Side-chain changes in a nanobody designed against staphylococcal transaldolase

An aspartate stands out in the site studied here, a negative charge on a helix whose other contact residues are hydrophobic. It belongs to transaldolase from Staphylococcus, and the sequence used may be just one domain of that enzyme. The binder is a 114-residue nanobody, numbered sequentially along its chain rather than by an antibody scheme. Nothing here is measured: the structures and the effects on binding are all computational predictions.

Target sequence: MRLNVTAVYTIEQVKEITEAVTEGVPTYVSVFAGRIADTGVDPLPLMKEAVKVTHSKDGVKLLWASCRELFNVIQADEIGADIITCPADVVKKVNTNLGRDINELSVDTVKGFAKDIQSSGLSIL

Starting nanobody: DVQLQESGGGLVQAGGSLRLSCAASGSILGFIIIGWWRQAPGKEREFVARILLNRLIRLADSVKGRFTISIDSAENTLALQMNRLKPEDTAVYYCFATNVNPYWGQGTQVTVSS

Modelled complex:
Amino acid sequence: MRLNVTAVYTIEQVKEITEAVTEGVPTYVSVFAGRIADTGVDPLPLMKEAVKVTHSKDGVKLLWASCRELFNVIQADEIGADIITCPADVVKKVNTNLGRDINELSVDTVKGFAKDIQSSGLSIL
Amino acid sequence: DVQLQESGGGLVQAGGSLRLSCAASGSILGFIIIGWWRQAPGKEREFVARILLNRLIRLADSVKGRFTISIDSAENTLALQMNRLKPEDTAVYYCFATNVNPYWGQGTQVTVSS
Repeated sequence: MRLNVTAVYTIEQVKEITEAVTEGVPTYVSVFAGRIADTGVDPLPLMKEAVKVTHSKDGVKLLWASCRELFNVIQADEIGADIITCPADVVKKVNTNLGRDINELSVDTVKGFAKDIQSSGLSIL
Repeated sequence: DVQLQESGGGLVQAGGSLRLSCAASGSILGFIIIGWWRQAPGKEREFVARILLNRLIRLADSVKGRFTISIDSAENTLALQMNRLKPEDTAVYYCFATNVNPYWGQGTQVTVSS
């Protein structure tokens, strides 16, 4: 049986859960990294420590949850998170944004501003 | 709600090759991660290979140079090409994927005889 312990926010919770689960029982510890970030706190140091703690016990995996942007997927992968999940709106960006040329995005943004200014009746001069 | 189905496992002599496939009930390109884990008898499940964001491949050190992971978007499948197989590669191989949730397949047995 695989356990999924979700809504984890603190390294103390990660430690308590890891200590409590039986070694070899497949367990995800799901940390809400994006919700931590929503408070203005950098989740990355906590998540690095969470990887170390969970991997100290056989069968315990670290899940990075609540990504806010596709770049969080890269961050989670780099620190060794075992599983990465994203809200539906971030998942949709795989199809709409992944691999887009930054220069193309810059041009599209300027075109959008110019269109908005024109439709509003405002002048930049 | 996503189902993953592995195929292609079997018995092979050391030095041989196998190709595993994983079929997904939804679009294979809709996942954040899709990949393979394996579990040998008496051991915990361990990472083998995955594709991140349809583009970034990572392989476990123990399989680098021998295994290749790929997506066949036309067949809507994930593949694992396993070459120069060793007895240490003997395990049940699991397809996994994530989007909003993590999903696992049922596993396919690979046995490498010495």

The aspartate, Asp77, begins in a salt bridge with the binder's Arg50. Beside it, the target's Val73, Ile74, Val91 and Leu98 form a nonpolar surface that meets CDR1 and CDR2. CDR3 hydrogen-bonds to the backbone of the target's Ile84 and Cys86, while the framework's Trp37 and Trp104 reach the target's Lys61 and Tyr28. In each round a script alters the best design so far, the incumbent, and the variant is compared with it.

Round 1 combines R58W and P102M. The binder's Arg58, in CDR2, only grazes the target's Asp77, while Pro102, in CDR3, rests on the target's Tyr28 and Ile83. The pair is strongly disfavored by the calculation, and no reliable pose emerges. Losing a positive charge near the aspartate or losing proline's rigidity could be responsible.

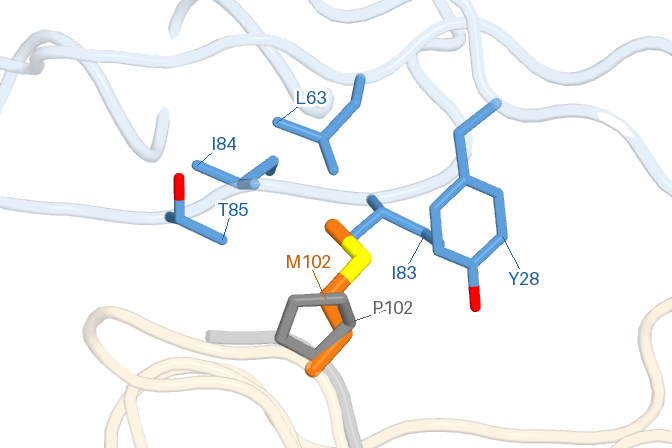
P102M, laid onto the earlier design's pose near Tyr28, Ile83 and Ile84, with the old side chain gray, the new one orange and target residues blue. Throughout, dashed lines are the polar contacts of just the one model drawn; a bond that most other predictions lack is treated as absent in the text.

Round 2 makes L53H and N54I in CDR2. Leu53 lies against the target's Val73, Ile74 and Leu98, and Asn54 brushes its Val94. These changes are predicted to destabilize the complex greatly, leaving the binder's position uncertain. A polar histidine seems ill suited to that aliphatic patch, though the isoleucine may share the blame.

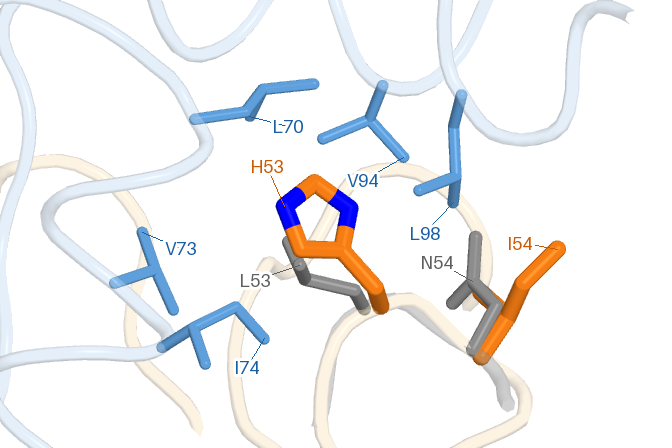
L53H and N54I, laid onto the earlier design's pose beside the target's Val73, Ile74, Val94 and Leu98.

In round 3, R58F alone replaces the arginine that skirts the target's Asp77. It is computed to be highly unfavorable, with no dependable pose. Both aromatic replacements remove a positive charge, so the attraction to Asp77 probably matters more than the faint contact suggests.

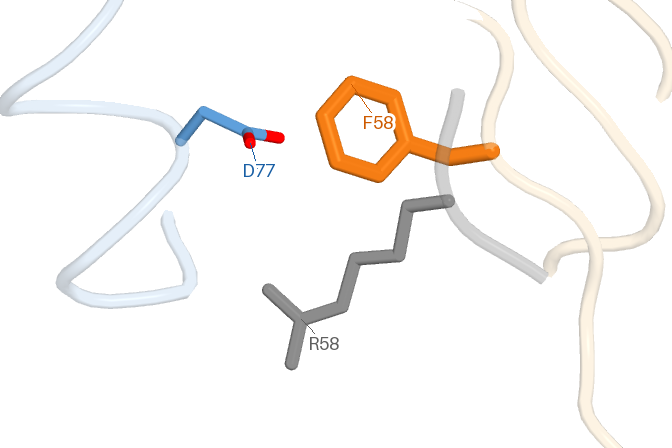
R58F beside the target's Asp77.

Round 4 brings N99V to CDR3, where Asn99 packs against the target's Val91 and forms a main-chain hydrogen bond with its Cys86. The calculation disfavors it heavily and cannot place the binder with confidence. Valine could in principle keep that bond, but its branching close to the backbone may disturb the loop shape that allows it.

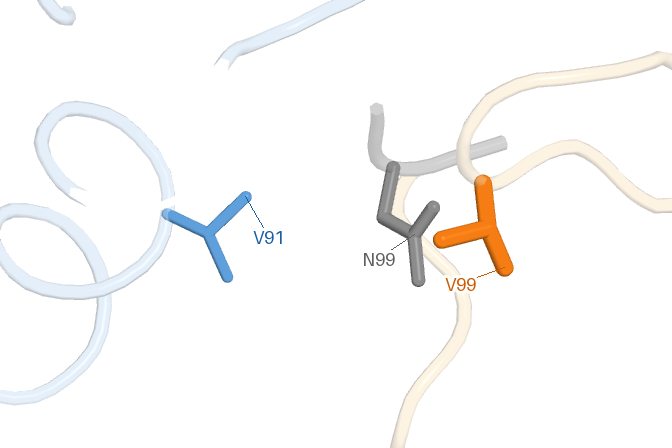
N99V next to the target's Val91.

Round 5 pairs N54G with R55Y. In CDR2, Asn54 is at the fringe of the target's Val94, and Arg55 leans on its Leu98. The result is computed to be very unfavorable, and the pose is unresolved. Glycine may loosen the turn, or tyrosine may fit poorly, but the two effects cannot be separated.

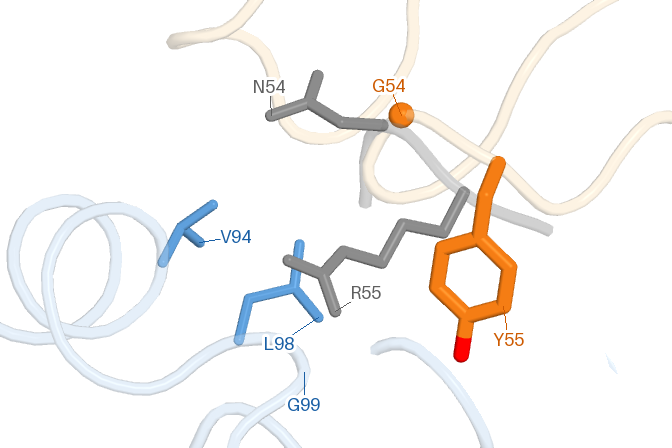
N54G and R55Y near the target's Val94, Leu98 and Gly99.

The change in round 6 is V100T, at a CDR3 residue that sits against the target's Ala88. It is favored by the calculation and enters the incumbent. Thr100 keeps the Ala88 contact and also reaches the target's Pro87. Threonine is close to valine in shape but trades a methyl for a hydroxyl, which may suit a partly exposed position.

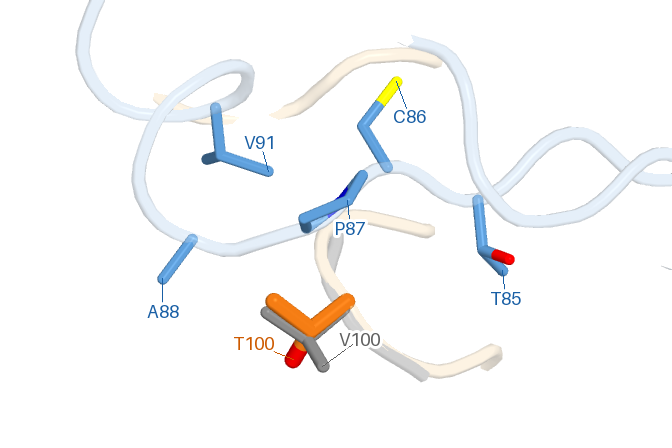
V100T with the target's Cys86, Pro87, Ala88 and Val91.

Round 7 introduces L53V and R55V. Both original residues touch the target's Leu98, and Leu53 also covers its Val73 and Ile74. A large destabilization is predicted, without a trustworthy pose. Valine at position 53 may be too short to span the patch, and two residues branched near the backbone could strain CDR2.

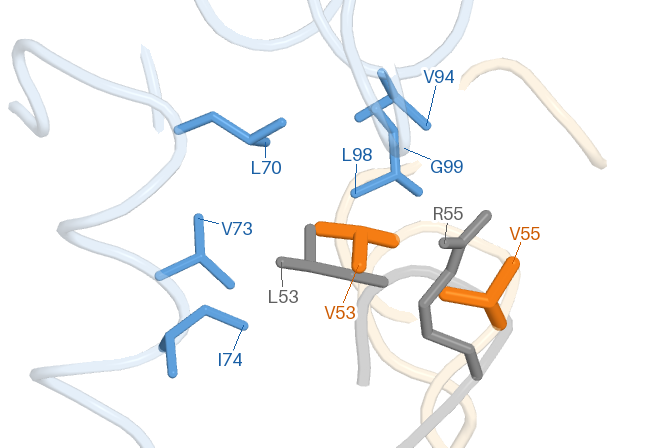
L53V and R55V facing the target's Val73, Ile74 and Leu98.

In round 8, I32V accompanies N99V. Ile32, in CDR1, nestles among the target's Val73, Ile84, Cys86 and Val91, and Asn99 adjoins the latter two. The combination is strongly disfavored, and no convincing pose is found. Shortening Ile32 might leave a gap, but N99V was already very costly alone, so little can be inferred about I32V.

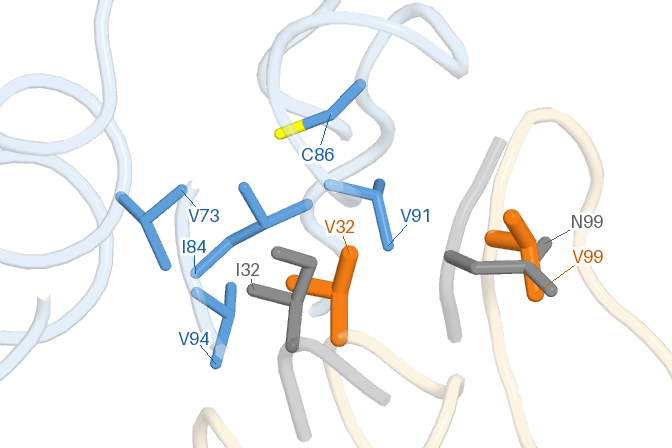
I32V and N99V among the target's Val73, Ile84, Cys86 and Val91.

Round 9 tests R55L by itself, replacing the arginine that lies on the target's Leu98. This is computed to be markedly unfavorable. Leu55 scarcely reaches Leu98, and the binder's Ile32 loses the target's Ile84. A more hydrophobic residue thus brings no closer packing, and the distant loss suggests a shift in how the binder sits.

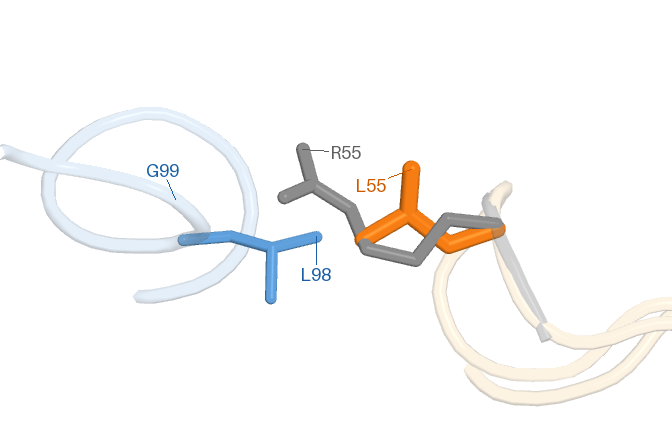
R55L near the target's Leu98 and Gly99.

Round 10 moves to CDR1 with L29F, where Leu29 has only glancing contact with the target's Val94 and Asn95. The calculation is essentially indifferent, and the incumbent stays. Phe29 is just as loosely engaged, so the larger ring apparently finds nothing to fill.

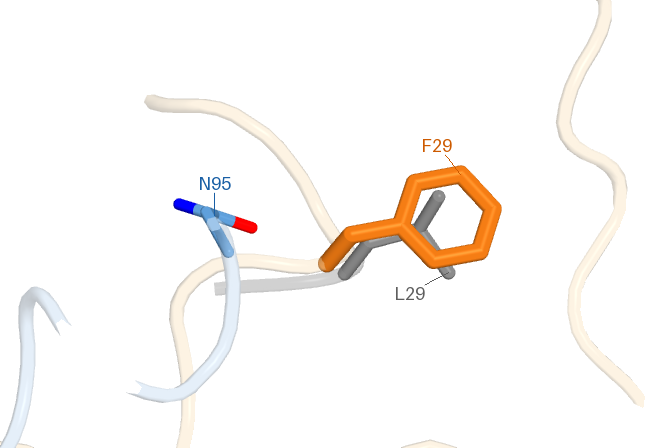
L29F near the target's Asn95.

Round 11 joins F31L in CDR1 to N101G in CDR3. Phe31 hardly meets the target's Val94, and Asn101 is similarly marginal to its Thr85. Together the changes are predicted to stabilize the complex, and both are carried forward. The new residues remain peripheral, and Thr100 loses the target's Pro87, so the contacts do not explain the gain. Neither change can be credited alone.

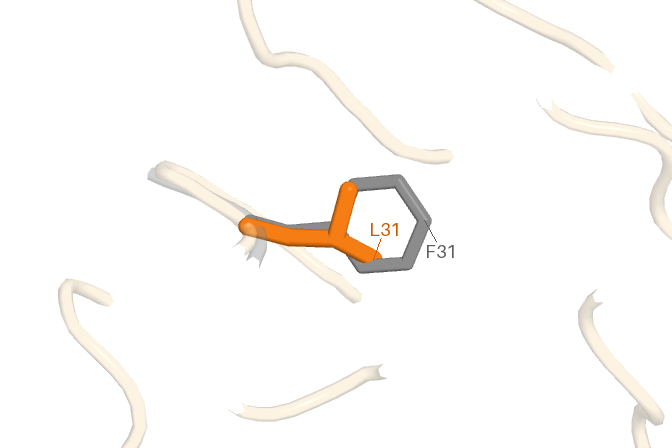
F31L, with no target residue close enough to be drawn.

Round 12 makes T98S, at the CDR3 residue hydrogen-bonded to the backbone of the target's Ile84. Predicted stability is about the same, and the change is not adopted. Ser98 preserves the bond, and the binder's Glu44 gains packing against the target's Gly59. Threonine's methyl group appears dispensable.

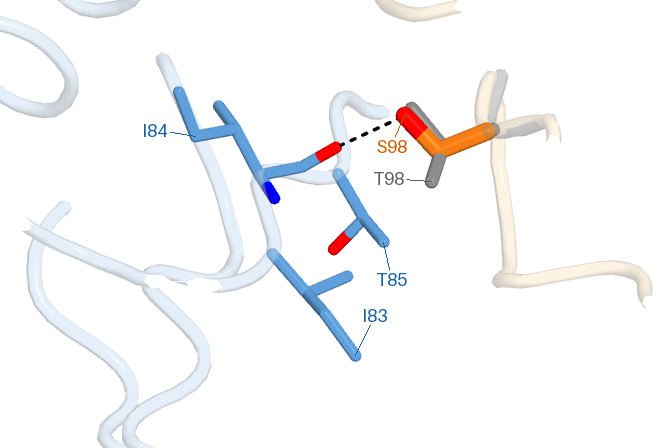
T98S alongside the target's Ile83, Ile84 and Thr85.

In round 13, L52E replaces a CDR2 leucine that packs against the target's Val73 and Asp77. The calculation disfavors it severely and yields no credible pose. Glutamate probably pays twice, by removing nonpolar cover from Val73 and by bringing a negative charge close to Asp77.

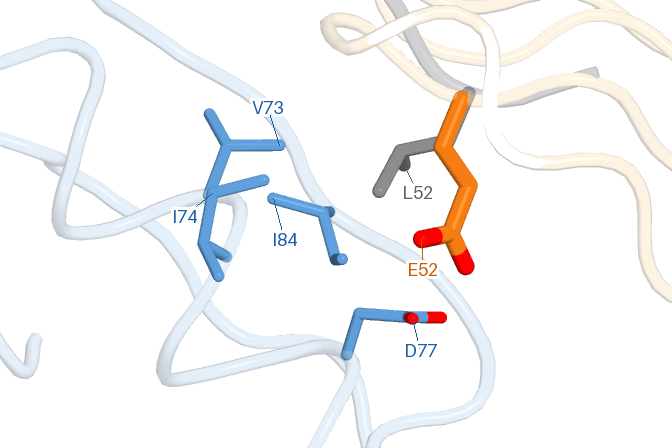
L52E, laid onto the earlier design's pose near the target's Val73, Ile74 and Asp77.

Round 14 tries L53I. In the current incumbent, Leu53 bridges the target's Val73 and Leu98. The change is computed to be unfavorable. Ile53 retains Leu98 but loses Val73. Since the two side chains are isomers, the patch seems to select for shape as well as hydrophobicity.

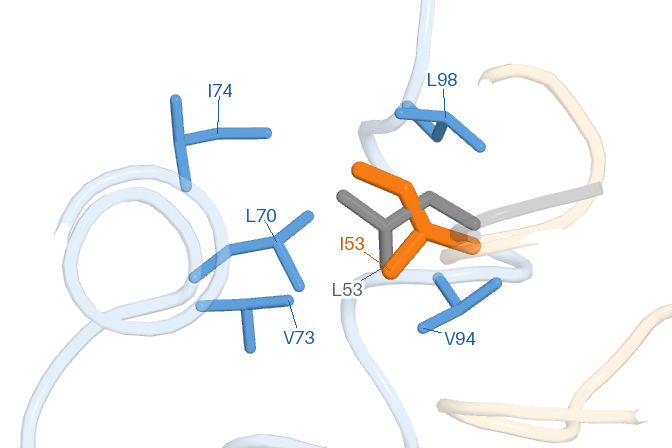
L53I against the target's Val73, Ile74 and Leu98.

Round 15 combines L53M with N54W. Leu53 still spans the target's Val73 and Leu98, while Asn54 lightly touches its Val94 and Leu98. The complex is predicted to be far less stable, and its geometry is uncertain. Flexible methionine may not reproduce leucine's fit, or tryptophan may crowd the turn.

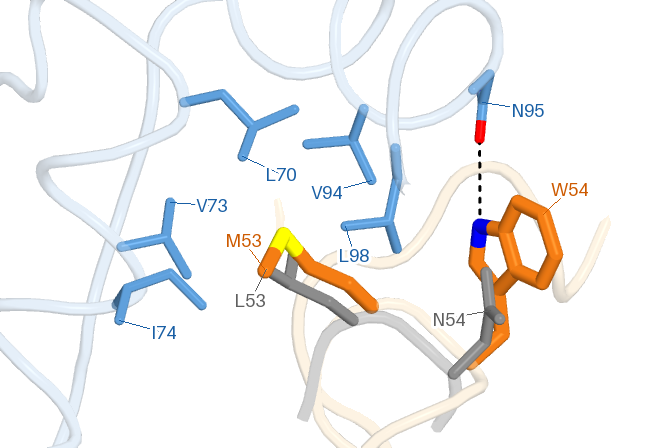
L53M and N54W near the target's Val73, Val94, Asn95 and Leu98.

Round 16 couples I33T with T98S. Ile33, in CDR1, packs on the side of the target's Ile84, whose backbone bonds to Thr98. The pair is computed to be favorable and joins the incumbent. Thr33 has no persistent target contact, Ser98 keeps the hydrogen bond, and the binder's Pro102 regains the target's Ile83. Because T98S alone was neutral, the gain points to I33T, by itself or in concert with the serine. A smaller residue there may let CDR3 settle against the strand.

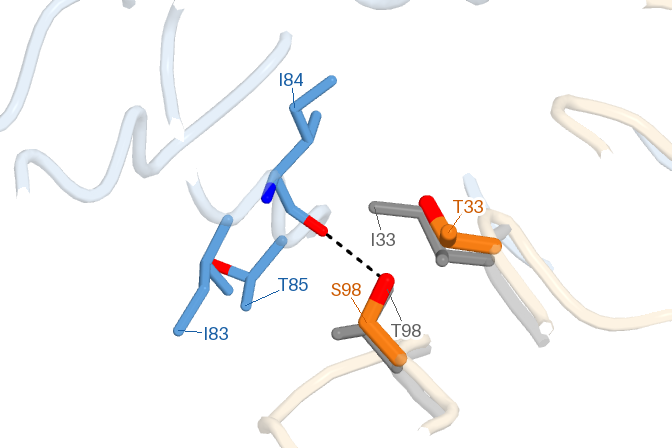
I33T and T98S near the target's Ile83, Ile84 and Thr85.

Round 17 applies R55S to the arginine resting on the target's Leu98. The calculation registers no real difference, so the arginine is retained. Ser55 makes no lasting contact, but the neighboring Asn54 now packs on Leu98 and may compensate. Set against R55L, this suggests that the position tolerates a polar residue better than a hydrophobic one, although the incumbents differ.

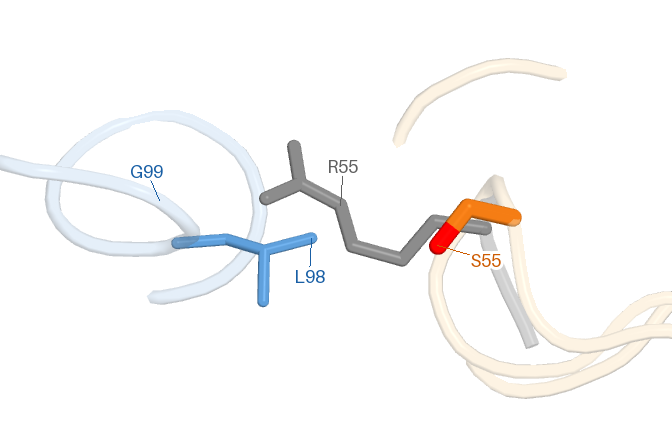
R55S near the target's Leu98 and Gly99.

Round 18 makes S98R and T100I in CDR3. Ser98 bonds to the backbone of the target's Ile84, and Thr100 touches its Ala88. The changes are strongly disfavored, and no pose can be assigned with confidence. Arginine probably cannot fit where a small hydroxyl residue meets the strand, though the bulkier isoleucine may also contribute.

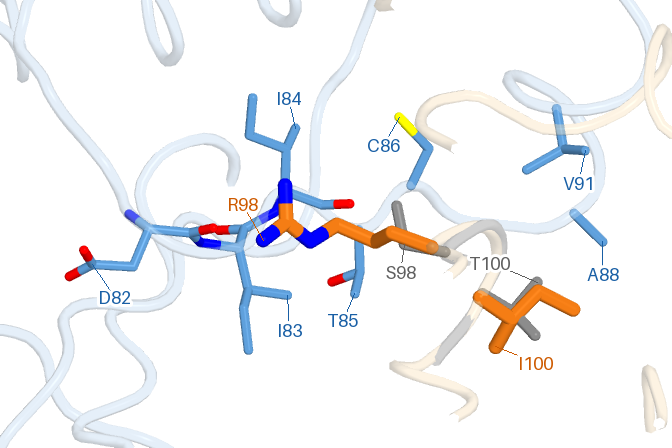
S98R and T100I, laid onto the earlier design's pose near the target's Ile84, Cys86 and Ala88.

The best design overall is the one from round 16, carrying F31L, I33T, T98S, V100T and N101G. The calculation favors it greatly over the start and models its interface with confidence. In that model the binder's Arg58 joins Arg50 in salt bridging to the target's Asp77, and the binder's Phe96 and Pro102 both pack on the target's Ile83.

Final nanobody: DVQLQESGGGLVQAGGSLRLSCAASGSILGLITIGWWRQAPGKEREFVARILLNRLIRLADSVKGRFTISIDSAENTLALQMNRLKPEDTAVYYCFASNTGPYWGQGTQVTVSS

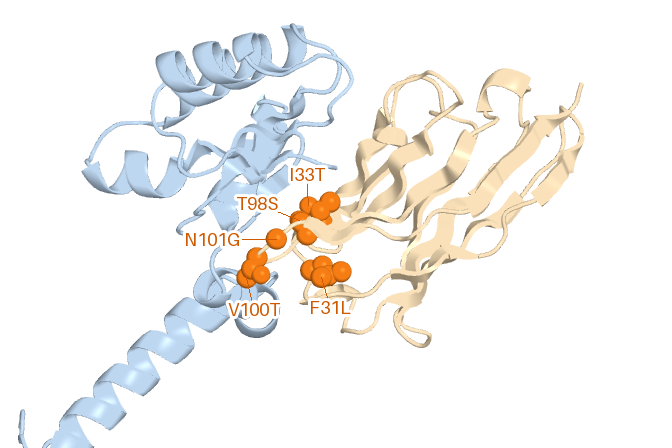
The whole final complex, with the target pale blue, the binder pale orange and side chains that differ from the start as orange spheres.

Against this target, the predictions favor positive charge around Asp77, supplied by the binder's Arg50 and Arg58, and closely fitting aliphatic residues on the adjoining surface. Leucine is preferred at binder positions 52 and 53, over the target's Val73, Ile74 and Leu98. Ile32 also lies at the heart of the modelled interface, although, like Arg50 and the framework tryptophans, it was never changed alone. Along the target's Ile84 to Ala88, the favored CDR3 has serine or threonine at position 98, asparagine at 99 and threonine at 100, with threonine at nearby position 33.

The changes predicted to be worth avoiding are an acid at binder position 52, an aromatic at 58, valine at 99, leucine at 55 and even a close substitute for Leu53. Added bulk or hydrophobicity brings no computed gain in these rounds, whereas every favored variant uses smaller or more polar residues and leaves the central contacts in place.